Client: Which surface does this minibinder cover? Its target is the protein component of bacterial ribonuclease P.

Target: MIPRARRLRRNADFKTVRDGARPNGAGPIQIIALAREPAVPVSCARFGIVVSRRVGNAVIRNLVRRRLRAALAPLLPRVADKWDVVIGTRPAAASTPFDQLASALEVGLRRAGVIVHAPVRLDPAP

Starting binder: PSKVTKELIAILEKYAELYASADEDDDLQNKVQDEFFKVMHDAFKKNGLNVSEDDLDDAWMDYMVGGEEYGKDAEPIVEYLIKLAQ

The predicted pose of the binder on its target:
């Protein structure tokens, strides 16, 4: 699960990301991300997840949310604290196998410049 | 902006805030999203317009995630939805 400190919880924060960045897509995944200015003190990167209503009913949308959180968790060491990231899904996410969904998330994050390659260190400092 | 446009903007911004503040409460996020669609459909219908579910979802995703088809700000998104609903 993604810790509370790592979650975007204000529409104003979503809007700041939208206004300052361009979206990047990978299959059923769309990513938009903004590096916060260096003068802003932050404790960690923050994420928002938006699942298209056409993905399915509430049960299916919840499944996709859980899968996205599970796919995101191992990538967190590769994300610098400065990033605010919004992750969107299109309807095809409902029928995408987990491994392909996780790969698409990683590709989308790489295209957005949020991650680069596998971490050199597994114990990064803030 | 027209009175209709201002009303629809207010709905979009209200539900975007409710969605964001629901955080990882998945059931609340679903409820907020479903209510947005109902309230928005009702507002279009009240003004003699018929907006499709697909257009609403595309506009919502663009507004929340930063698409380029409908725009990034509420006003252009709503104006485009009105155009499609005519």
């Amino acid at each position: 699960m993604i810790p509370r400190a790592r979650r975007l919880r204000r529409n104003a924060d979503f809007k700041t990301v939208r206004d300052g960045a361009r979206p990047n897509g990978a299959g059923p995944i769309q990513i938009i991300a903004l590096a916060r200015e260096p003068a802003v003190p932050v404790s960690c990167a923050r994420f928002g997840i938006v699942v298209s209503r056409r993905v399915g009913n509430a049960v299916i949308r919840n499944l996709v949310r859980r899968r996205l959180r599970a796919a995101l968790a191992p990538l967190l060491p590769r994300v610098a604290d400065k990033w605010d990231v919004v992750i969107g899904t299109r309807p095809a996410a409902a029928s995408t196998p987990f491994d392909q969904l996780a790969s698409a998330l990683e590709v989308g994050l790489r295209r957005a410049g949020v991650i680069v390659h596998a971490p050199v260190r597994l114990d990064p400092a803030p | 902006p027209s009175k209709v446009t201002k009303e629809l903007i207010a709905i979009l911004e209200k539900y975007a805030e409710l969605y964001a503040s629901a955080d990882e409460d998945d059931d609340l996020q679903n409820k907020v999203q479903d209510e947005f669609f109902k309230v928005m459909h009702d507002a279009f219908k009240k003004n003699g317009l018929n907006v499709s579910e697909d257009d609403l979802d595309d506009a919502w995703m663009d507004y929340m995630v930063g698409g380029e088809e409908y725009g990034k700000d509420a006003e252009p998104i709503v104006e485009y939805l009105i155009k499609l609903a005519q």

Consultant: It covers exposed strands around target Val50 and an arginine-rich border, including Arg7, Arg18, Arg53, Arg54, Arg61, Arg65 and Arg69. Every structure and outcome here is computed, and none is measured. Each variant is compared with the incumbent, the best design so far.

Client: Is binding gained or reduced with D23F and E68Q?

Consultant: Gained, by prediction, so this becomes the incumbent. Both swaps are in binder loops. Phe23 still rests against target Arg7 and Arg9 but gives up the salt bridge to Arg7, and Gln68 drops the one to target Arg22. Binder Glu17 newly pairs with target Arg10. Those lost bridges seem dispensable, though the contacts don't clearly explain the gain.

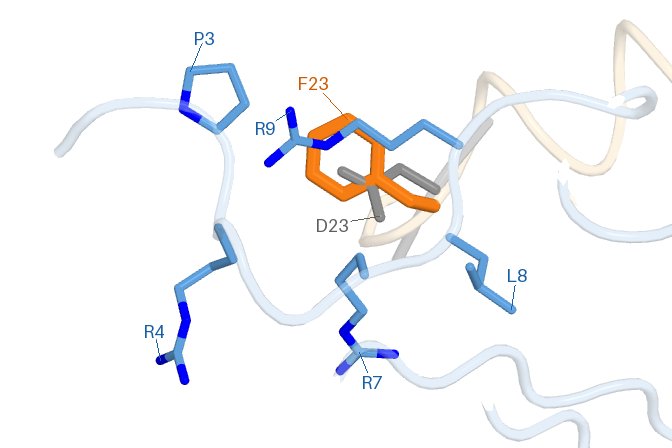
D23F near target Arg7 and Arg9, with the old side chain gray, the new one orange and target residues blue. These views use one predicted model apiece and draw its polar contacts as dashes; the discussion ignores those that don't recur across predictions.

Client: Explain what A20E and D26Q do to binding.

Consultant: They greatly impair predicted binding, and the binder sits differently. In helix 1, Ala20 touched target Arg10 and Phe14, whereas Glu20 finds no lasting partner. In helix 2, Asp26 lay against target Arg65 and paired with Arg69; neutral Gln26 ends up at target Ala12. Either swap could be responsible.

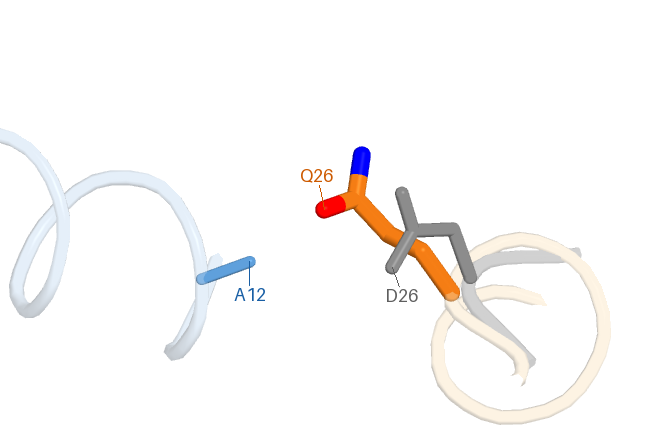
D26Q and target Ala12, with the incumbent overlaid on the variant's pose.

Client: Should D54Y, D57Q and K72Q keep, gain or lose binding?

Consultant: They are likely to lose a great deal, and the model cannot place the binder reliably. Asp54 and Asp57, in helix 3, both paired with target Arg54, and Asp57 also hydrogen-bonded to target Ser52 and the Arg53 backbone. Loop residue Lys72 made little contact, so I suspect the removal of the acids.

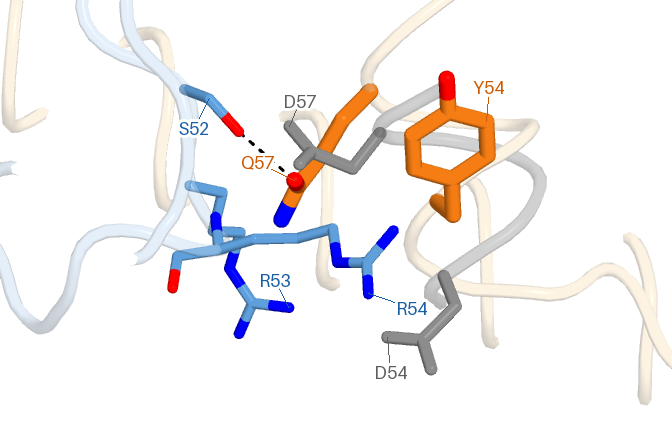
D57Q and D54Y with target Ser52, Arg53 and Arg54.

Client: Do D26V and V65P make it a weaker binder?

Consultant: Yes, far weaker in the prediction, with no trustworthy placement. Val26 cannot form a salt bridge with target Arg69. Binder Val65 nestled among target Gln30, Val50, Val86 and Gly88, and proline, lacking a backbone NH, may distort helix 3 there.

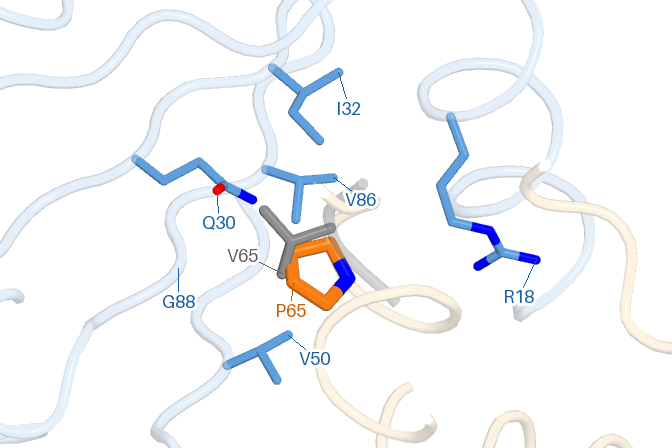
V65P with target Gln30, Val50, Val86 and Gly88.

Client: Would E13Y with D26N count as affinity maturation?

Consultant: No, predicted affinity erodes sharply. Glu13, in helix 1, only grazed target Asn11, and Tyr13 holds nothing. Asn26 leaves target Arg65 and Arg69 for Ala12, and binder Asp54 loses its bridge to target Arg54. Asparagine is nearly aspartate's shape, which suggests the charge matters, although Tyr13 may contribute.

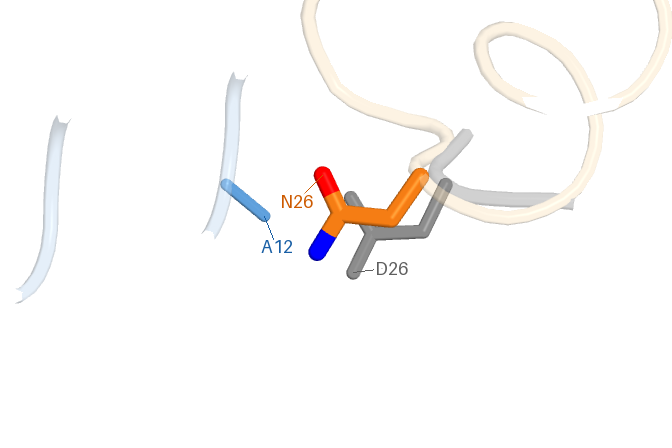
D26N and target Ala12, with the incumbent overlaid on the variant's pose.

Client: Is the effect of A16D and N30D on affinity positive, negative or null?

Consultant: Negative, as modelled. In helix 1, position 16 trades contact with target Asn11 for salt bridges to Lys15 and Arg18. Asn30, in helix 2, hydrogen-bonded to target Arg61, Asn62, Arg65 and the Ala58 backbone; Asp30 just pairs with Arg61 and Arg65. Aspartate lacks the amide's hydrogen-bond donor, so added charge may not repay the lost network.

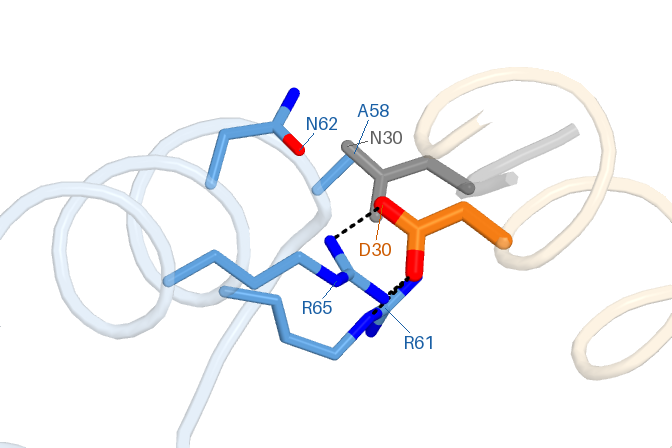
N30D with target Ala58, Arg61, Asn62 and Arg65.

Client: Is binding gained or reduced with F23Q, D62A and K72S?

Consultant: Predicted binding is gained, and all these swaps carry forward. Where Phe23 leaned on target Arg7 and Arg9, Gln23 reaches Phe14 and Gly48 and hydrogen-bonds to the Ile49 backbone, while its own backbone bonds to Arg7. An amide suits an exposed strand edge. Ser72 adds a hydrogen bond to target Asp19, and Ala62, in helix 3, sheds only a faint contact with target Arg18. The credit can't be divided.

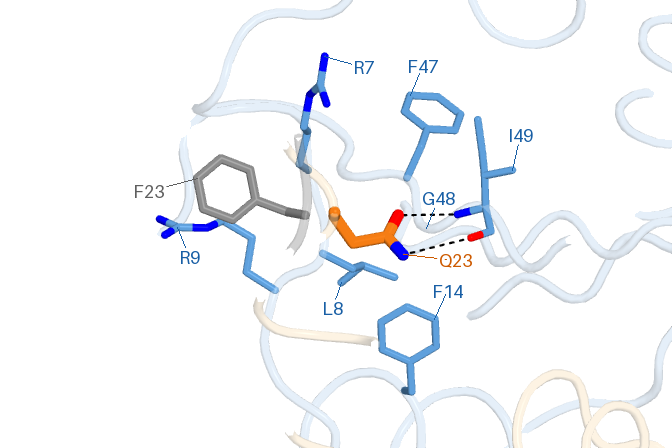
F23Q with target Arg7, Arg9, Phe14, Gly48 and Ile49.

Client: What do Q23A, D54E and V65A do to binding?

Consultant: They leave predicted binding about unchanged, so the incumbent stays. Ala23 loses the bond to target Ile49, but binder Tyr19 picks one up. Glu54 preserves the bridge to target Arg54. Ala65 covers less surface, yet still touches target Val50 and bonds through its backbone to Gln30. Losses and gains may cancel.

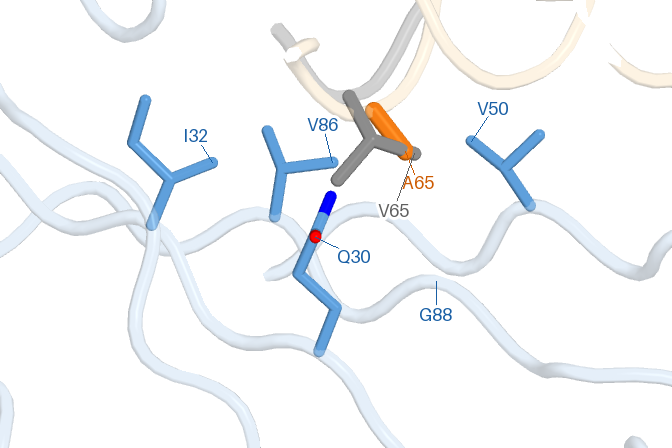
V65A with target Gln30, Val50, Val86 and Gly88.

Client: Are D58E and P76S expected to keep, gain or lose binding?

Consultant: They are likely to keep it, without displacing the incumbent. Glu58, in helix 3, lets go of target Arg54, as does binder Asp57. Position 76, in helix 4, has no regular partner either way. Binder Asp54 still pairs with that arginine, which may be enough.

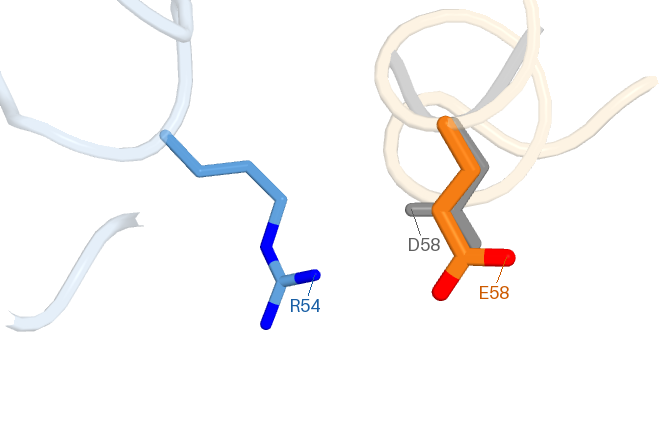
D58E beside target Arg54.

Client: Is the binder weaker with Y19R, E24K and S72N?

Consultant: Yes, it is predicted to be much weaker, and its position becomes uncertain. Tyr19, in helix 1, covered target Val50 and hydrogen-bonded to Arg65 and the Val51 backbone. Loop residue Glu24 paired with target Arg4 and Arg9, and Ser72 bonded to target Asp19. Bringing positive charges toward so many arginines plausibly causes repulsion.

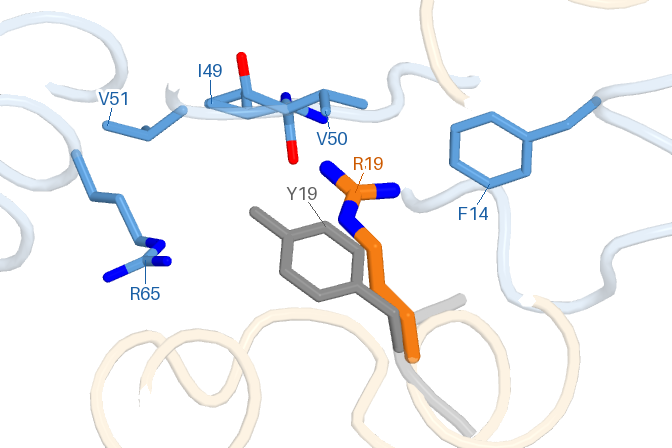
Y19R with target Val50, Val51 and Arg65, the variant overlaid on the incumbent's pose.

Client: Do D27T, G67M and S72E mature affinity?

Consultant: No, computed affinity erodes. Thr27, in helix 2, loses the aspartate's hydrogen bond to target Asn62. Loop residue Met67 gains contact with target Gln30 and Gly88, but Glu72 puts a negative charge beside target Asp19, where serine made a hydrogen bond. The lost bonds and repulsion may outweigh the extra packing.

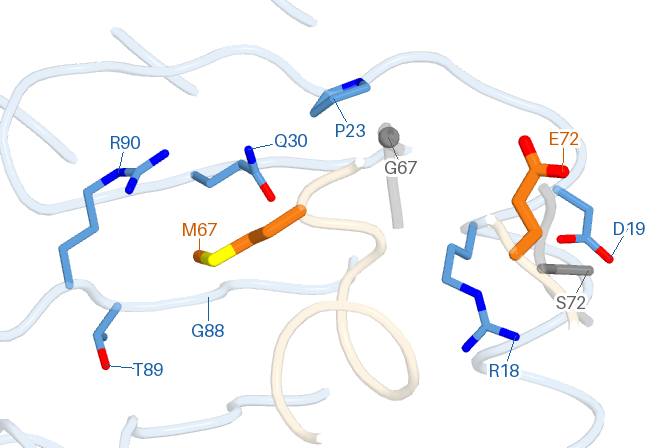
S72E and G67M with target Arg18, Asp19, Gln30 and Gly88.

Client: Are D26Y and F37L positive, negative or null for affinity?

Consultant: Negative, the model says. Tyr26 lies against target Asn62 and Arg65 without the bridge to Arg69, and binder Tyr19 loses its hydrogen bonds to target Val51 and Arg65. Leu37, in helix 2, touches target Arg53 as phenylalanine did, so suspicion falls more on position 26.

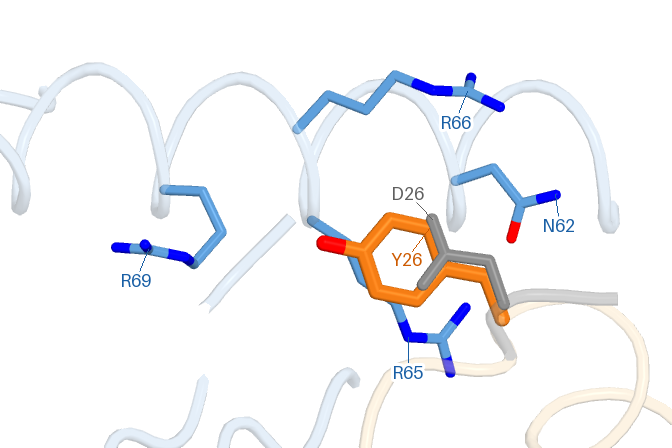
D26Y with target Asn62, Arg65 and Arg69.

Client: Is binding gained or reduced with A16D, D26K and Y63Q?

Consultant: Heavily reduced in the prediction, with no dependable arrangement of the complex. Lys26 reverses the charge facing target Arg65 and Arg69. Gln63 removes a helix 3 ring that lay against target Arg18 and hydrogen-bonded to it and Asn11. Ala16 only brushed target Asn11, though the earlier A16D variant also declined, so each swap remains suspect.

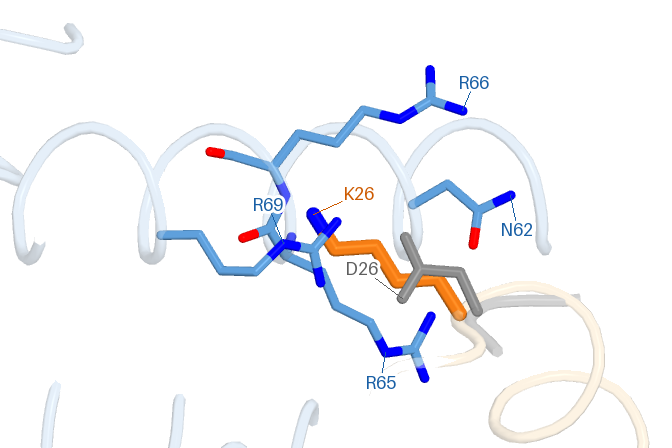
D26K with target Arg65 and Arg69, the variant overlaid on the incumbent's pose.

Client: Explain what Y19V and G66V do to binding.

Consultant: They severely impair modelled binding. Val19 loses the tyrosine's hold on target Val50, Val51 and Arg65, presumably because it is short and has no hydroxyl. Binder Gln29 also loses its bond to target Arg65. Val66, in helix 3, presses against target Pro23, which glycine only skimmed, so crowding is possible too.

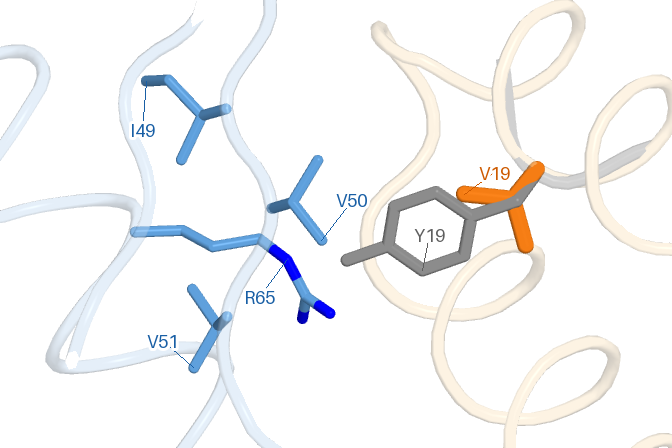
Y19V with target Ile49, Val50, Val51 and Arg65.

Client: Should D58R, M64Y and D73Q keep, gain or lose binding?

Consultant: They should keep about the same predicted binding, and the incumbent stands. Arg58 puts a like charge near target Arg54, and loop residue Gln73 gives up the bridge to target Lys15. Tyr64, in helix 3, covers target Phe14 and Val50 as methionine did. Again, the acid at 58 looks optional.

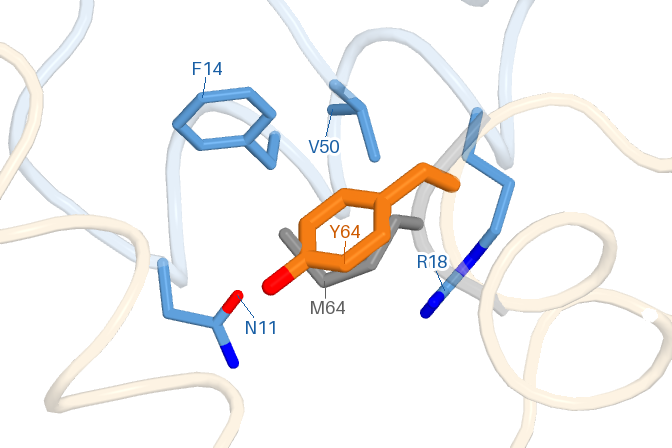
M64Y with target Phe14 and Val50.

Client: Does M64Y paired with V65N make it a weaker binder?

Consultant: Yes, weaker as computed. Tyr64 again covers target Phe14 and Val50. Asn65 hydrogen-bonds to target Gln30 and the Val86 backbone but abandons Val50, and binder Tyr63 loses a bond to target Arg18. Since the variants with Tyr64 or Ala65 otherwise held level, a polar group on this greasy patch is the likelier problem.

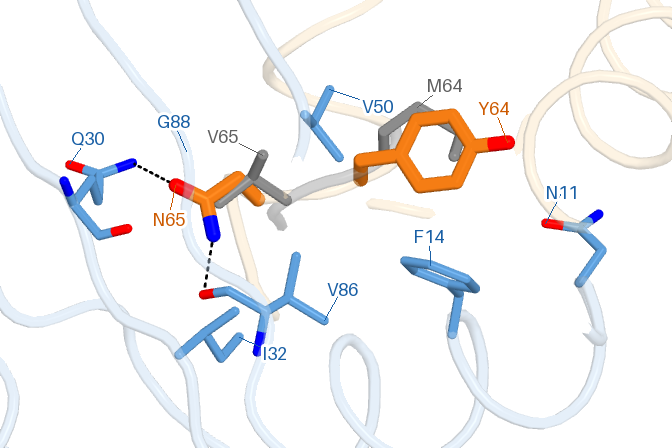
V65N and M64Y with target Phe14, Gln30, Val50 and Val86.

Client: Would A16N, D54Q and M61V be affinity-maturing?

Consultant: No, they lower predicted affinity. Asn16, like alanine, scarcely meets target Asn11. Gln54 stays against target Arg54 but loses the salt bridge. In helix 3, Met61 spanned target Val50, Ser52 and Gly88, while the shorter Val61 reaches only Ser52. Lost charge, lost reach or both could account for it.

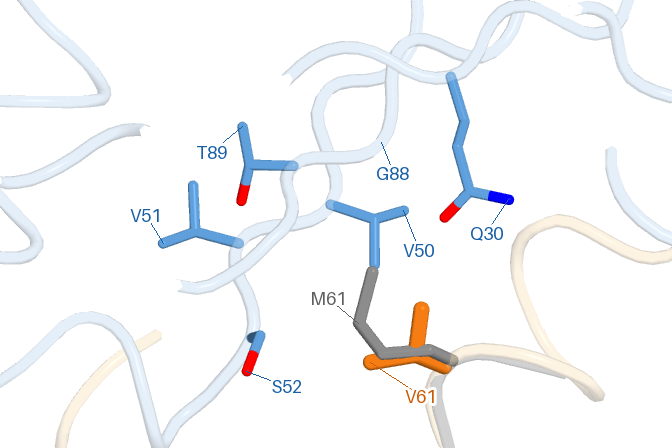
M61V with target Val50, Ser52 and Gly88.

Client: Is the effect of A20V, E24G and K38S positive, negative or null?

Consultant: Positive for predicted affinity, making this the incumbent. Val20 keeps alanine's contact with target Arg10 and Phe14 and trades Asn11 for Arg9. Gly24 surrenders the bridges to target Arg4 and Arg9, while the backbone of binder Gln23 now bonds to Arg9. Position 38, in helix 2, stays unengaged. Valine's bulk and glycine's flexibility may help the loop settle, but neither is isolated.

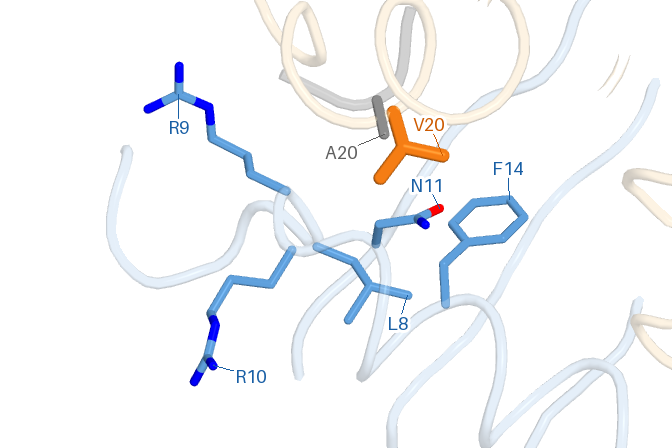
A20V with target Arg9, Arg10, Asn11 and Phe14.

Client: Which design is best overall?

Consultant: That last one, which is predicted to bind far better than the start, with a confidently modelled interface. It carries A20V, D23Q, E24G, K38S, D62A, E68Q and K72S.

Final binder: PSKVTKELIAILEKYAELYVSAQGDDDLQNKVQDEFFSVMHDAFKKNGLNVSEDDLDDAWMAYMVGGQEYGSDAEPIVEYLIKLAQ

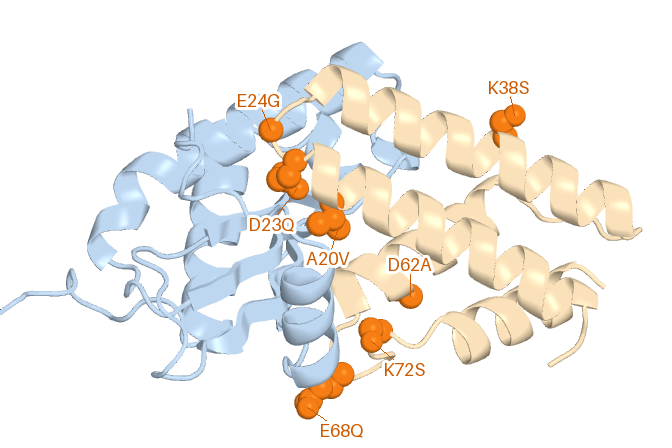
The final complex, with the target pale blue, the binder pale orange and side chains that differ from the start as orange spheres.

Client: So what does this target want from a binder?

Consultant: The predictions favor a nonpolar center ringed by well-placed acids and amides, though the swaps came in groups, so single positions are inferences. In the center, binder Tyr19, Met61, Met64 and Val65 cover target Val50. Position 19 appears to need tyrosine's ring and hydroxyl, and 61 a long side chain. Tyrosine seems tolerable at 64, and alanine at 65.

Around the edge, they favor Asp26 facing target Arg69, since every variant replacing it declines. They also favor an acid at 54, Asp57 beside target Ser52 to Arg54, and Asn30 for its hydrogen-bond network. Binder Gln33, Asp34 and Glu53 hold target Arg53 or Arg61, but are untested. The improved designs bring in a small nonpolar residue at 20, Gln23 at the target's strand edge and Ser72 beside target Asp19.

The predictions argue against positive charge at 19, 24 or 26, proline or asparagine at 65, and acids at 16, 20, 30 or 72. Even on this positive surface, the salt bridges from binder positions 23, 24, 58, 68 and 73 look expendable, so where an acid sits seems to matter more than how many there are.